Researcher: How can an antibody cover a patch of small, greasy side chains while satisfying the polar groups around it? That is the problem at this site on a two-component system response regulator from Gammaproteobacteria.

The target sequence is: MIGHAKRLMLIDDDEVLCDTLCNAFTRRGFEVKTACDQVSAEKVIESFCPELAVVDLRLGQSSGLHIIKLLKQKDENTKIVMLTGFANIATAVEAVKLGAMQYITKPANVDEILSAFDKIAPDVDTVPPEQPLSVKRLEWEHMHQVLQLCDGNISQAARLLNMHRRTLQRKLAKKPVRS

The starting antibody Fv is: VH: QVQLVQSGAEVKKPGASVKVSCKASGYTLADSFVSWVRQAPGQGLEWMGVILNDILTMYAQKLQGRVTMTTDTSTSTAYMELRSLRSDDTAVYYCARLNNLAMDVWGQGTTVTVSS VL: DIQMTQSPSSLSASVGDRVTITCRASEDVSNKFSWYQQKPGKAPKLLIYAASTLHTGVPSRFSGSGSGTDFTLTISSLQPEDFATYYCQQASQTVTFGQGTKLEIK

In silico complex, binder last:
């Protein structure tokens, strides 16, 4: 890149994850902006013109799929990776059809996300989804993602998650069913 | 004409691995999802996972850690490898094209027998 | 995973009969639902996708209905080639199949 950091946008309503990933991507030399909902994402897309985007498909009741469509409408060359806590075939198929380059389940580290931007997006059709993950499964996946980003440091992950270390250890030991 | 042609029957011992191939013709493999489904003798259909080129791979939770799905676009061939085979992995293994969340084209099936 | 329960597990019928097979999903799958036919020694064959859309080349005596959790496959006038096992399938989250309904000649 001649003289300038690549513009990377993170779209996720999880403030802890966004802060963690933002710090990690900034250390890797990216210019990073975040958005936590569809309205703020629309404004950032217009002004920031991201070259790379990481989009969470469970963005509140708003579909991250709509944000993928907006990103591609603004700049068809924007590279898009989805990052989600629950793998869902209907949503994954639709996201790829809308122009996402890859679908990564949480937890994922920065290197996995960056390597996904090197893939080629296919051309397919579909419709919007779908049921949310169970609350227990969402909680487990979020805790595990933060722990992975902290390189397995349970005390640090517990502080970021605003919970007692003992509580985090107990919850991580019991993987819930997806629904 | 759209067609999926699979590799031949295999006999394996417990603990071994098997790799089944699925050659696509009449359409572009790189633009289509390939799903894998198996059927044990006298049993119903069990989904194993789905792959789209090197872009998207999802595996059934039961098989996570034992299965790897890949594609080779230069030969129009999809692969499914199942490791650490057990006797209850004895089944007919199918590849299928996933279109509109349904499997509209199926391979002929590959019988894998796991016996001591 | 979403469980798919078919009823009945087996069924005997005569040529010309109207046949109804039902499938219940443990969770709402919207219209992410398909029906397949499988004859012994053969791969499954897609009949219906998106709950009610007839796949190309499938005879019009087959129809599908339902959405959400309750789905029905109907064969309006049974033909000799329709004796087979029928499977329902959802693809809302992962993919799961029903246990199958064996349709036999009476």
């Amino acid at each position: 890149m001649i003289g300038h950091a690549k513009r990377l946008m993170l779209i996720d309503d999880d403030e802890v994850l966004c802060d963690t990933l933002c710090n990690a991507f900034t250390r890797r030399g990216f210019e990073v902006k975040t958005a936590c909902d569809q309205v703020s994402a629309e404004k950032v897309i217009e002004s920031f013109c991201p070259e790379l985007a990481v989009v969470d498909l469970r963005l509140g009741q708003s579909s991250g799929l709509h944000i993928i469509k907006l990103l591609k409408q603004k700049d068809e060359n924007t590279k898009i990776v989805m990052l989600t806590g629950f793998a869902n075939i209907a949503t994954a198929v639709e996201a790829v059809k809308l122009g996402a380059m890859q679908y990564i389940t949480k937890p994922a580290n920065v290197d996995e996300i960056l390597s996904a931007f090197d893939k080629i997006a296919p051309d397919v059709d579909t419709v919007p989804p779908e049921q949310p993950l169970s609350v227990k499964r969402l909680e487990w996946e979020h805790m595990h993602q933060v722990l992975q980003l902290c390189d397995g440091n349970i005390s640090q992950a517990a502080r970021l998650l605003n919970m007692h270390r003992r509580t985090l250890q107990r919850k991580l030991a019991k993987k819930p069913v997806r629904s | 004409q759209v067609q999926l042609v699979q590799s031949g029957a295999e006999v394996k011992k417990p603990g071994a691995s098997v790799k089944v191939s699925c050659k696509a013709s009449g359409y572009t493999l790189a633009d289509s999802f390939v799903s894998w489904v198996r059927q044990a003798p006298g049993q119903g259909l069990e989904w194993m996972g789905v792959i789209l080129n090197d872009i998207l791979t999802m595996y059934a939770q039961k098989l996570q850690g034992r299965v790897t799905m890949t594609t080779d676009t230069s030969t129009s061939t999809a692969y499914m490898e199942l490791r650490s085979l057990r006797s209850d992995d004895t089944a007919v293994y199918y590849c299928a094209r996933l279109n509109n969340l349904a499997m509209d084209v199926w391979g002929q099936g590959t019988t894998v027998t796991v016996s001591s | 995973d979403i469980q798919m329960t078919q009823s009945p597990s087996s069924l005997s019928a005569s040529v010309g009969d109207r046949v109804t097979i039902t499938c219940r999903a443990s969770e709402d799958v919207s219209n992410k639902f398909s029906w397949y036919q499988q004859k012994p020694g053969k791969a499954p064959k897609l009949l219906i996708y998106a709950a009610s859309t007839l796949h190309t080349g499938v005879p019009s005596r087959f129809s599908g209905s339902g959405s959400g959790t309750d789905f029905t496959l109907t064969i309006s006038s049974l033909q000799p080639e329709d004796f087979a096992t029928y499977y329902c399938q959802q693809a809302s989250q992962t993919v799961t199949f029903g246990q199958g309904t064996k349709l036999e000649i009476k």

Modeller: Every structure and outcome here is a computed prediction, not a laboratory measurement. Antibody residues are called heavy or light, and numbering runs sequentially along each chain.

Researcher: Heavy Leu52 rests on target Val96, and heavy Asp54 grazes target Gln102. Is the mutant with Leu52 to Tyr and Asp54 to Ser a weaker or stronger partner?

Modeller: Neither, by prediction, so the starting design stays. The pose shifts, but tyrosine still meets target Val96 and serine only brushes Gln102, so neither seems to add anything.

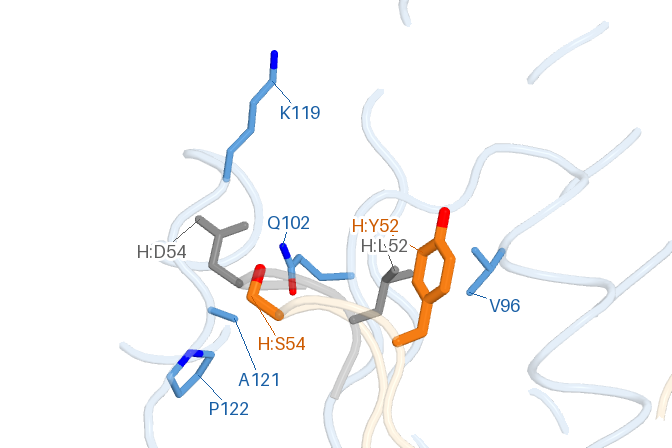
Heavy Leu52 to Tyr and Asp54 to Ser, with old side chains gray, new ones orange, and target residues including Val96 and Gln102 blue. Only one of the repeated predictions is pictured each time, with dashes for its possible hydrogen bonds; only those that persist from model to model count as bonds in the text.

Researcher: Heavy Phe33 covers target Val93 and Val96, while light Val29 has no stable contact. How would you classify Phe33 to Tyr with Val29 to Lys?

Modeller: Predicted binding is about unchanged, and neither is kept. Tyrosine retains only target Val93, and lysine finds no steady partner. The shifted pose may compensate through new backbone hydrogen bonds, from heavy Ile55 to target Tyr103 and light Ser92 to target Ile89.

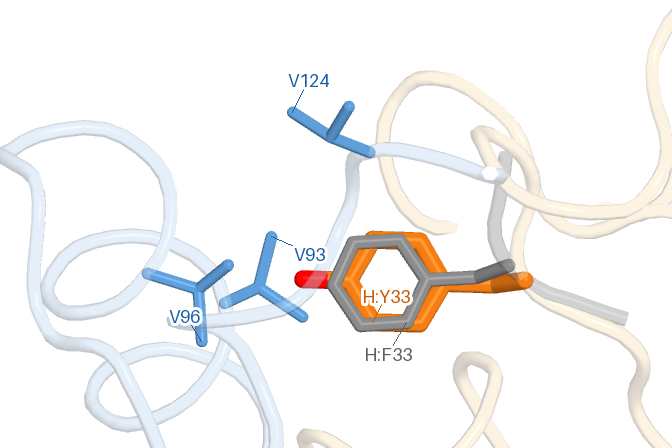
Heavy Phe33 to Tyr beside target Val93 and Val96.

Researcher: Heavy Ile55 touches target Met101, and heavy Leu56 lies against target Ala92 and Tyr103. Is binding impaired by Ile55 to Arg with Leu56 to Tyr?

Modeller: No, it is predicted to be enhanced, making this the best design so far. The pose moves, arginine hydrogen-bonds to the backbone of target Ala100, and tyrosine keeps leucine's partners. A polar anchor and a broader ring could both help this CDR-H2 loop, but this mutant cannot separate them.

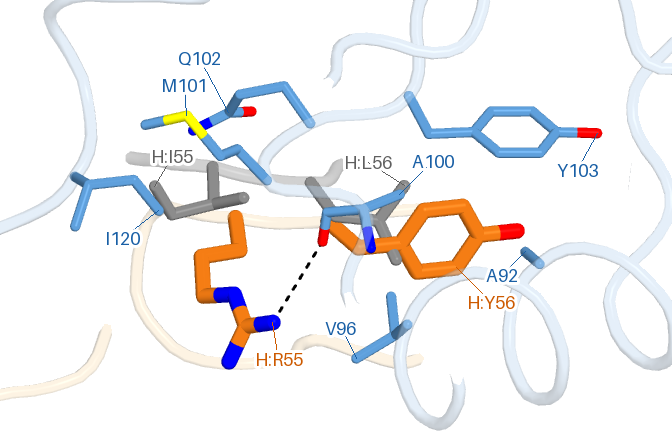
Heavy Ile55 to Arg and Leu56 to Tyr near target Ala92, Ala100, Met101 and Tyr103.

Researcher: In that design, heavy Phe33 covers target Val93 and Val96, and light Thr94 skims target Ile89. Characterise the outcome of Phe33 to Tyr with Thr94 to Ile.

Modeller: Severely impaired binding is predicted, so both are dropped. No reliable pose emerges to explain it. The tyrosine is tolerated in the earlier pairing, which casts suspicion on the isoleucine, but the surrounding design also differs.

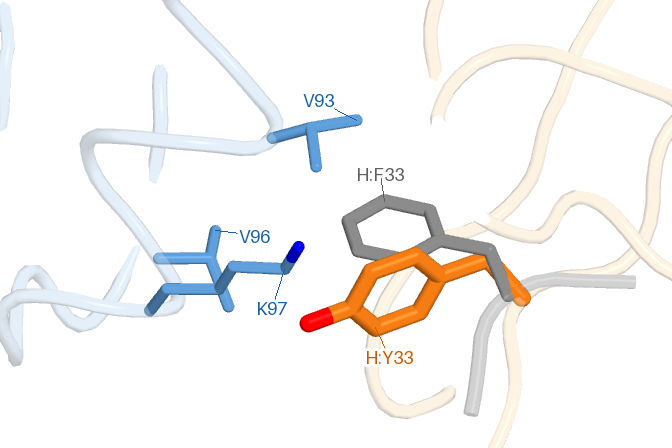
Heavy Phe33 to Tyr with target Val93, Val96 and Lys97.

Researcher: Light Gln93, in CDR-L3, shares a backbone hydrogen bond with target Ile89. What is expected from Gln93 to Lys?

Modeller: Probably unchanged binding, by prediction, so glutamine stays. Lysine adds contact with target Asn88 and keeps the bond, which presumably depends little on the side chain.

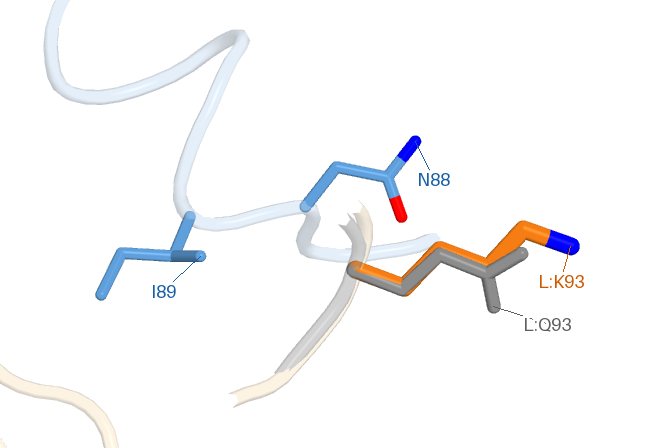
Light Gln93 to Lys by target Asn88 and Ile89, with the old binder overlaid on the new pose.

Researcher: Heavy Tyr56 meets target Ala92 and Tyr103, and heavy Leu101, in CDR-H3, sits on target Ala90 and Val93. Weaker or stronger with Tyr56 to Thr and Leu101 to Met?

Modeller: Weaker, the predictions say, and neither is retained. The pose is too uncertain to read. Threonine may be too short to replace the ring, though flexible methionine could also contribute.

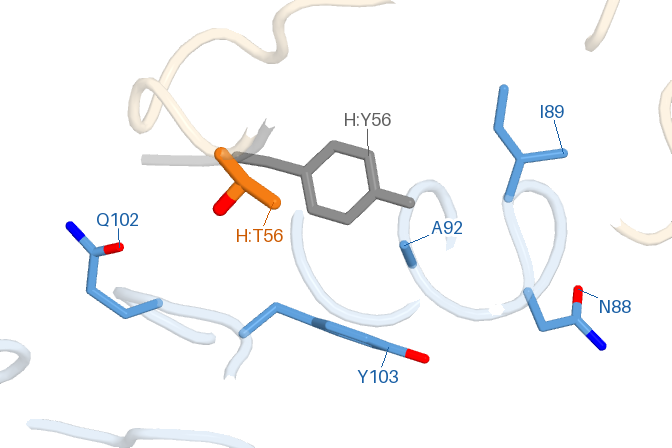
Heavy Tyr56 to Thr near target Ala92 and Tyr103, with the mutant overlaid on the earlier pose.

Researcher: Heavy Arg55 bonds to the backbone of target Ala100. Does Arg55 to Gln make a weaker or stronger partner?

Modeller: Weaker, it appears from the model, so arginine stays. The pose shifts, leaving glutamine in only glancing contact with target Val96, Ala100, Met101 and Gln102. Polarity alone seems insufficient, and arginine's reach or charge probably matters.

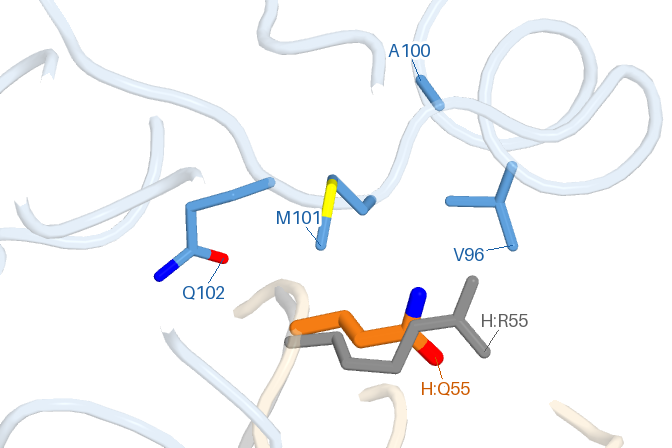
Heavy Arg55 to Gln near target Ala100, Met101 and Gln102, with the old binder overlaid on the new pose.

Researcher: Heavy Asn53 has no lasting contact, while heavy Met58 spans target Ala87, Asn88 and Ile89. Do Asn53 to Thr and Met58 to Pro leave binding increased, decreased or unchanged?

Modeller: Increased, by prediction, and both join the best design so far. Threonine nestles against target Gln102 and hydrogen-bonds to it, while proline touches just Ile89. Heavy Trp47 also gains target Ile89, and heavy Leu52 moves there from Val96. Heavy Arg55 trades its bond to target Ala100 for one to Ser115, and heavy Asp54 loses a backbone bond to target Gln102. Better enclosure of target Ile89 and the new polar contacts may explain the gain, but neither mutation can claim it alone.

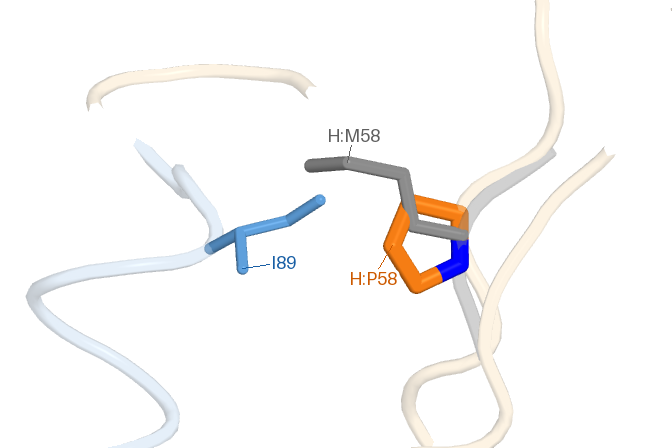
Heavy Met58 to Pro beside target Ile89, with the old binder overlaid on the new pose.

Researcher: So heavy Leu52 now leans on target Ile89. Is binding impaired by Leu52 to Val?

Modeller: Not at all; modelled binding improves, and valine enters the best design so far. It contacts target Ala92 and Val93 instead. Its compact, branched shape probably fits more closely against this helix.

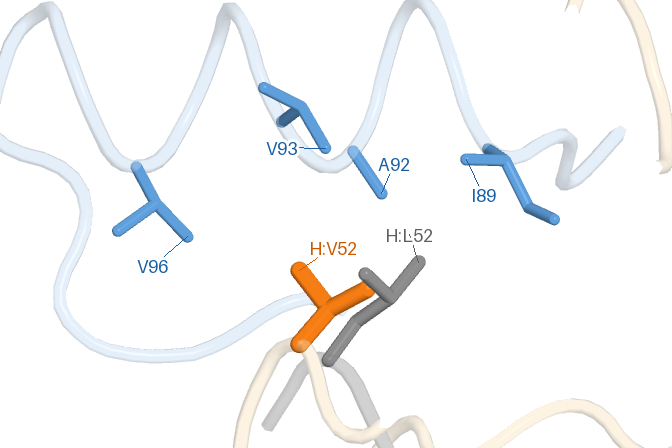
Heavy Leu52 to Val among target Ile89, Ala92, Val93 and Val96.

Researcher: Light Lys32, in CDR-L1, touches target Ala90. How would you characterise Lys32 to Tyr?

Modeller: Essentially unchanged predicted binding, so lysine remains. Tyrosine touches the same alanine, and light Ser92 gains a backbone bond to target Ile89. Either a ring or lysine's carbon chain seems adequate for so small a partner.

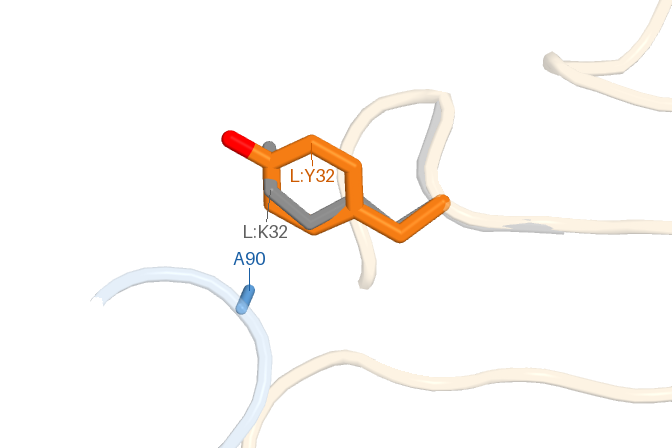
Light Lys32 to Tyr by target Ala90, with the old binder overlaid on the new pose.

Researcher: Light Gln93 now contacts target Asn88 as well as bonding to the Ile89 backbone. What is expected from Gln93 to Lys in this setting?

Modeller: Binding is expected to stay much the same, and the mutation is left out. Lysine reproduces both contacts, and its charge apparently adds nothing.

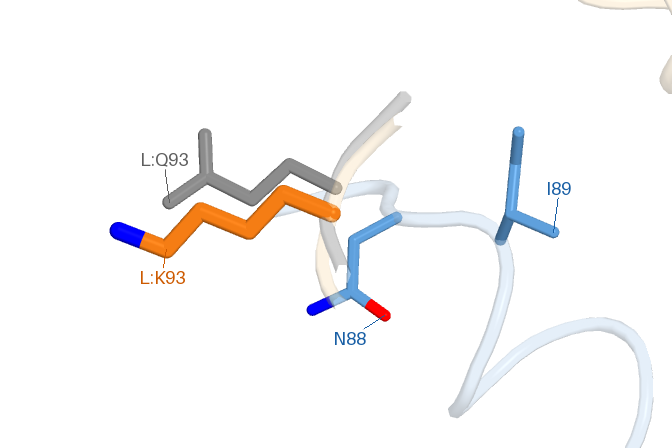
Light Gln93 to Lys beside target Asn88 and Ile89.

Researcher: Heavy Asn99 lacks a steady partner, and light Ser92 has a backbone bond with target Ala90. Weaker or stronger with Asn99 to Glu and Ser92 to Asn?

Modeller: Neither, as modelled, so they are not carried forward. The backbone bond persists, and glutamate forms a salt bridge with target Lys97. The cost of stripping water from those charges may cancel their attraction.

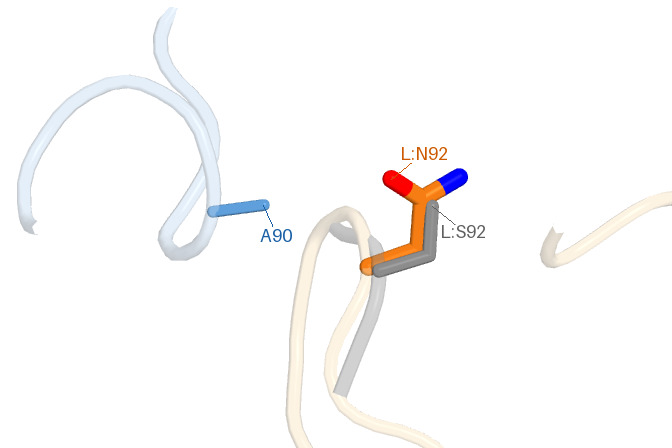
Light Ser92 to Asn next to target Ala90.

Researcher: Light Lys32 and the light Ser92 backbone both engage target Ala90. Does combining Lys32 to Tyr with Ser92 to Asn give a weaker or stronger partner?

Modeller: Apparently neither, in the predictions, and the best design so far stands. Tyrosine rests on target Ala90, while asparagine bonds backbone to backbone with Ile89 and Ala90. The new side chains seem to offer nothing the old ones lack.

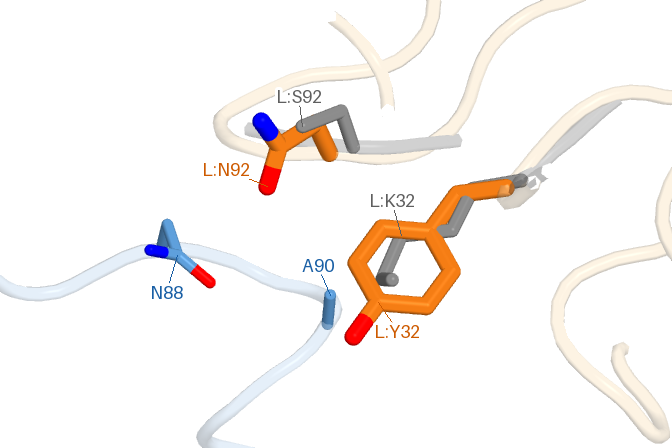
Light Lys32 to Tyr and Ser92 to Asn near target Asn88 and Ala90.

Researcher: Heavy Leu101 sits on target Ala90 and Val93. Classify the effect of Leu101 to Gln.

Modeller: Computed binding decreases, so leucine stays. Glutamine hardly reaches either residue, and its amide probably suits this nonpolar patch poorly. Heavy Arg55 gains contact with target Pro122, and heavy Tyr56 bonds to the target Asn88 backbone, without making up the loss.

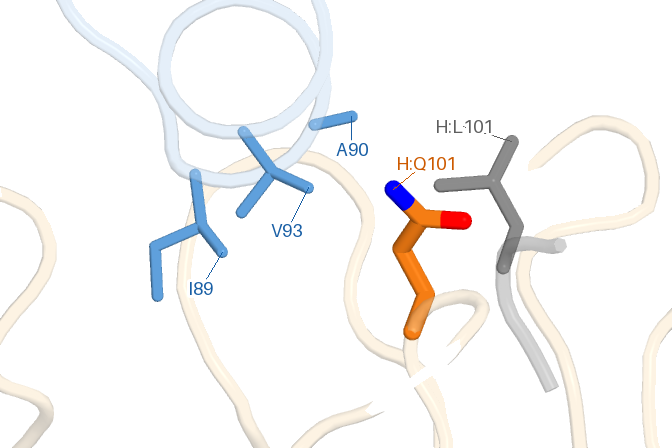
Heavy Leu101 to Gln facing target Ile89, Ala90 and Val93.

Researcher: Heavy Thr53 bonds to target Gln102. Heavy Arg55 lies along target Gln102, Ser115 and Ala116, bonding to the serine's side chain and backbone. Is binding impaired by Thr53 to Pro with Arg55 to Glu?

Modeller: Yes, greatly, by prediction, and both are discarded. There is no trustworthy pose, but proline lacks threonine's hydroxyl and glutamate cannot donate hydrogen bonds as arginine does. Either or both could be responsible.

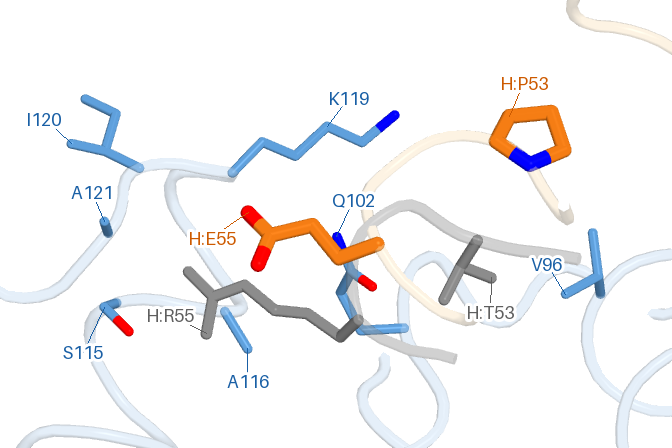
Heavy Thr53 to Pro and Arg55 to Glu near target Gln102, Ser115 and Ala116, with the mutant overlaid on the earlier pose.

Researcher: Light Ser92 bonds through its backbone to target Ala90. What is expected from Ser92 to Asn alone?

Modeller: Probably unchanged binding, the model says, so serine remains. Asparagine bonds to target Ile89 as well as Ala90, but through main-chain atoms, which may be why the side chain makes little difference.

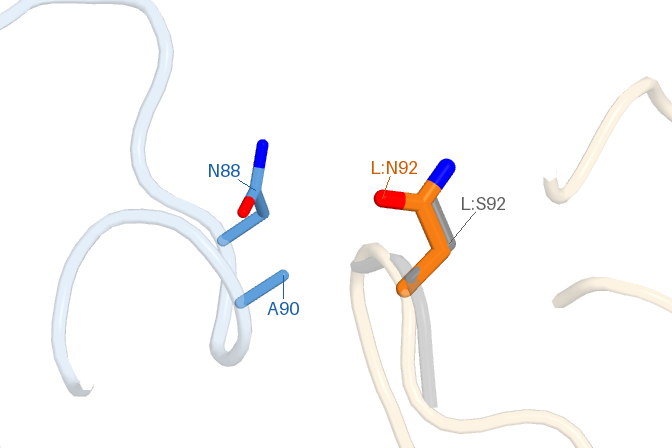
Light Ser92 to Asn by target Asn88 and Ala90, with the old binder overlaid on the new pose.

Researcher: Heavy Leu101 covers target Ala90 and Val93, and light Ser92 holds that alanine's backbone. Weaker or stronger with Leu101 to Phe and Ser92 to Ala?

Modeller: Weaker, by prediction, and neither is adopted. Phenylalanine keeps leucine's partners and adds target Glu94, light Ala92 keeps the backbone bond, and heavy Arg55 reaches target Pro122. These contacts do not explain the loss. The ring may be too bulky, but its effect is not isolated.

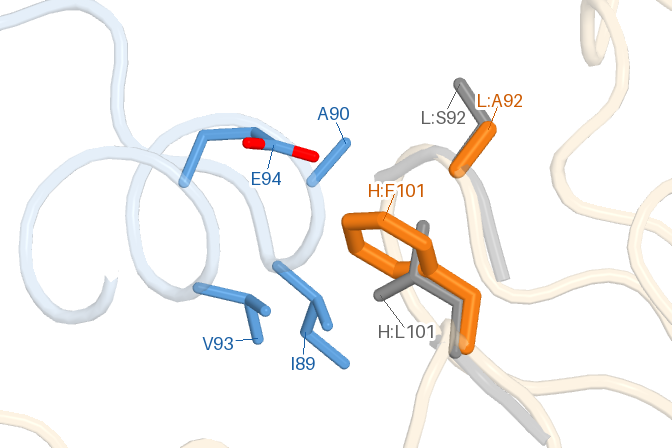
Heavy Leu101 to Phe and light Ser92 to Ala near target Ala90, Val93 and Glu94, with the old binder overlaid on the new pose.

Researcher: Which design is best overall?

Modeller: The one carrying heavy Leu52 to Val, Asn53 to Thr, Ile55 to Arg, Leu56 to Tyr and Met58 to Pro, with the light chain unchanged. It is predicted to bind far better than the start, with a confidently modelled interface.

Its sequence is: VH: QVQLVQSGAEVKKPGASVKVSCKASGYTLADSFVSWVRQAPGQGLEWMGVIVTDRYTPYAQKLQGRVTMTTDTSTSTAYMELRSLRSDDTAVYYCARLNNLAMDVWGQGTTVTVSS VL: DIQMTQSPSSLSASVGDRVTITCRASEDVSNKFSWYQQKPGKAPKLLIYAASTLHTGVPSRFSGSGSGTDFTLTISSLQPEDFATYYCQQASQTVTFGQGTKLEIK

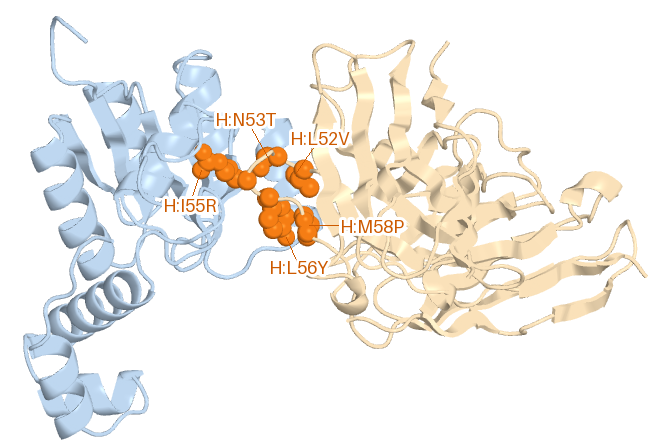
The final complex, with the target pale blue, the binder pale orange and side chains that differ from the start as orange spheres.

Researcher: What does this target want from a binder?

Modeller: The predictions favor close nonpolar cover for the target helix from Ile89 to Lys97. Heavy Trp47, Val50 and Pro58 surround target Ile89, compact heavy Val52 meets target Ala92 and Val93, and heavy Leu101 covers target Ala90 and Val93. Aromatic rings extend that cover, with heavy Phe33 over target Val93, Val96 and Lys97, and heavy Tyr56 against target Ala92 and Tyr103.

At the polar edge, they favor hydrogen-bonding side chains: heavy Thr53 and Asp54 for target Gln102, and the long donor heavy Arg55 for target Ser115. Light Ser92 and Gln93 hold target Ala90 and Ile89 through the backbone and, like light Lys32, tolerate some substitution without benefit.

They disfavor glutamine at heavy 55 or 101. Paired mutations also suggest caution with proline at heavy 53, an acid at heavy 55, a small residue at heavy 56, methionine or phenylalanine at heavy 101, and heavy Tyr33 combined with light Ile94.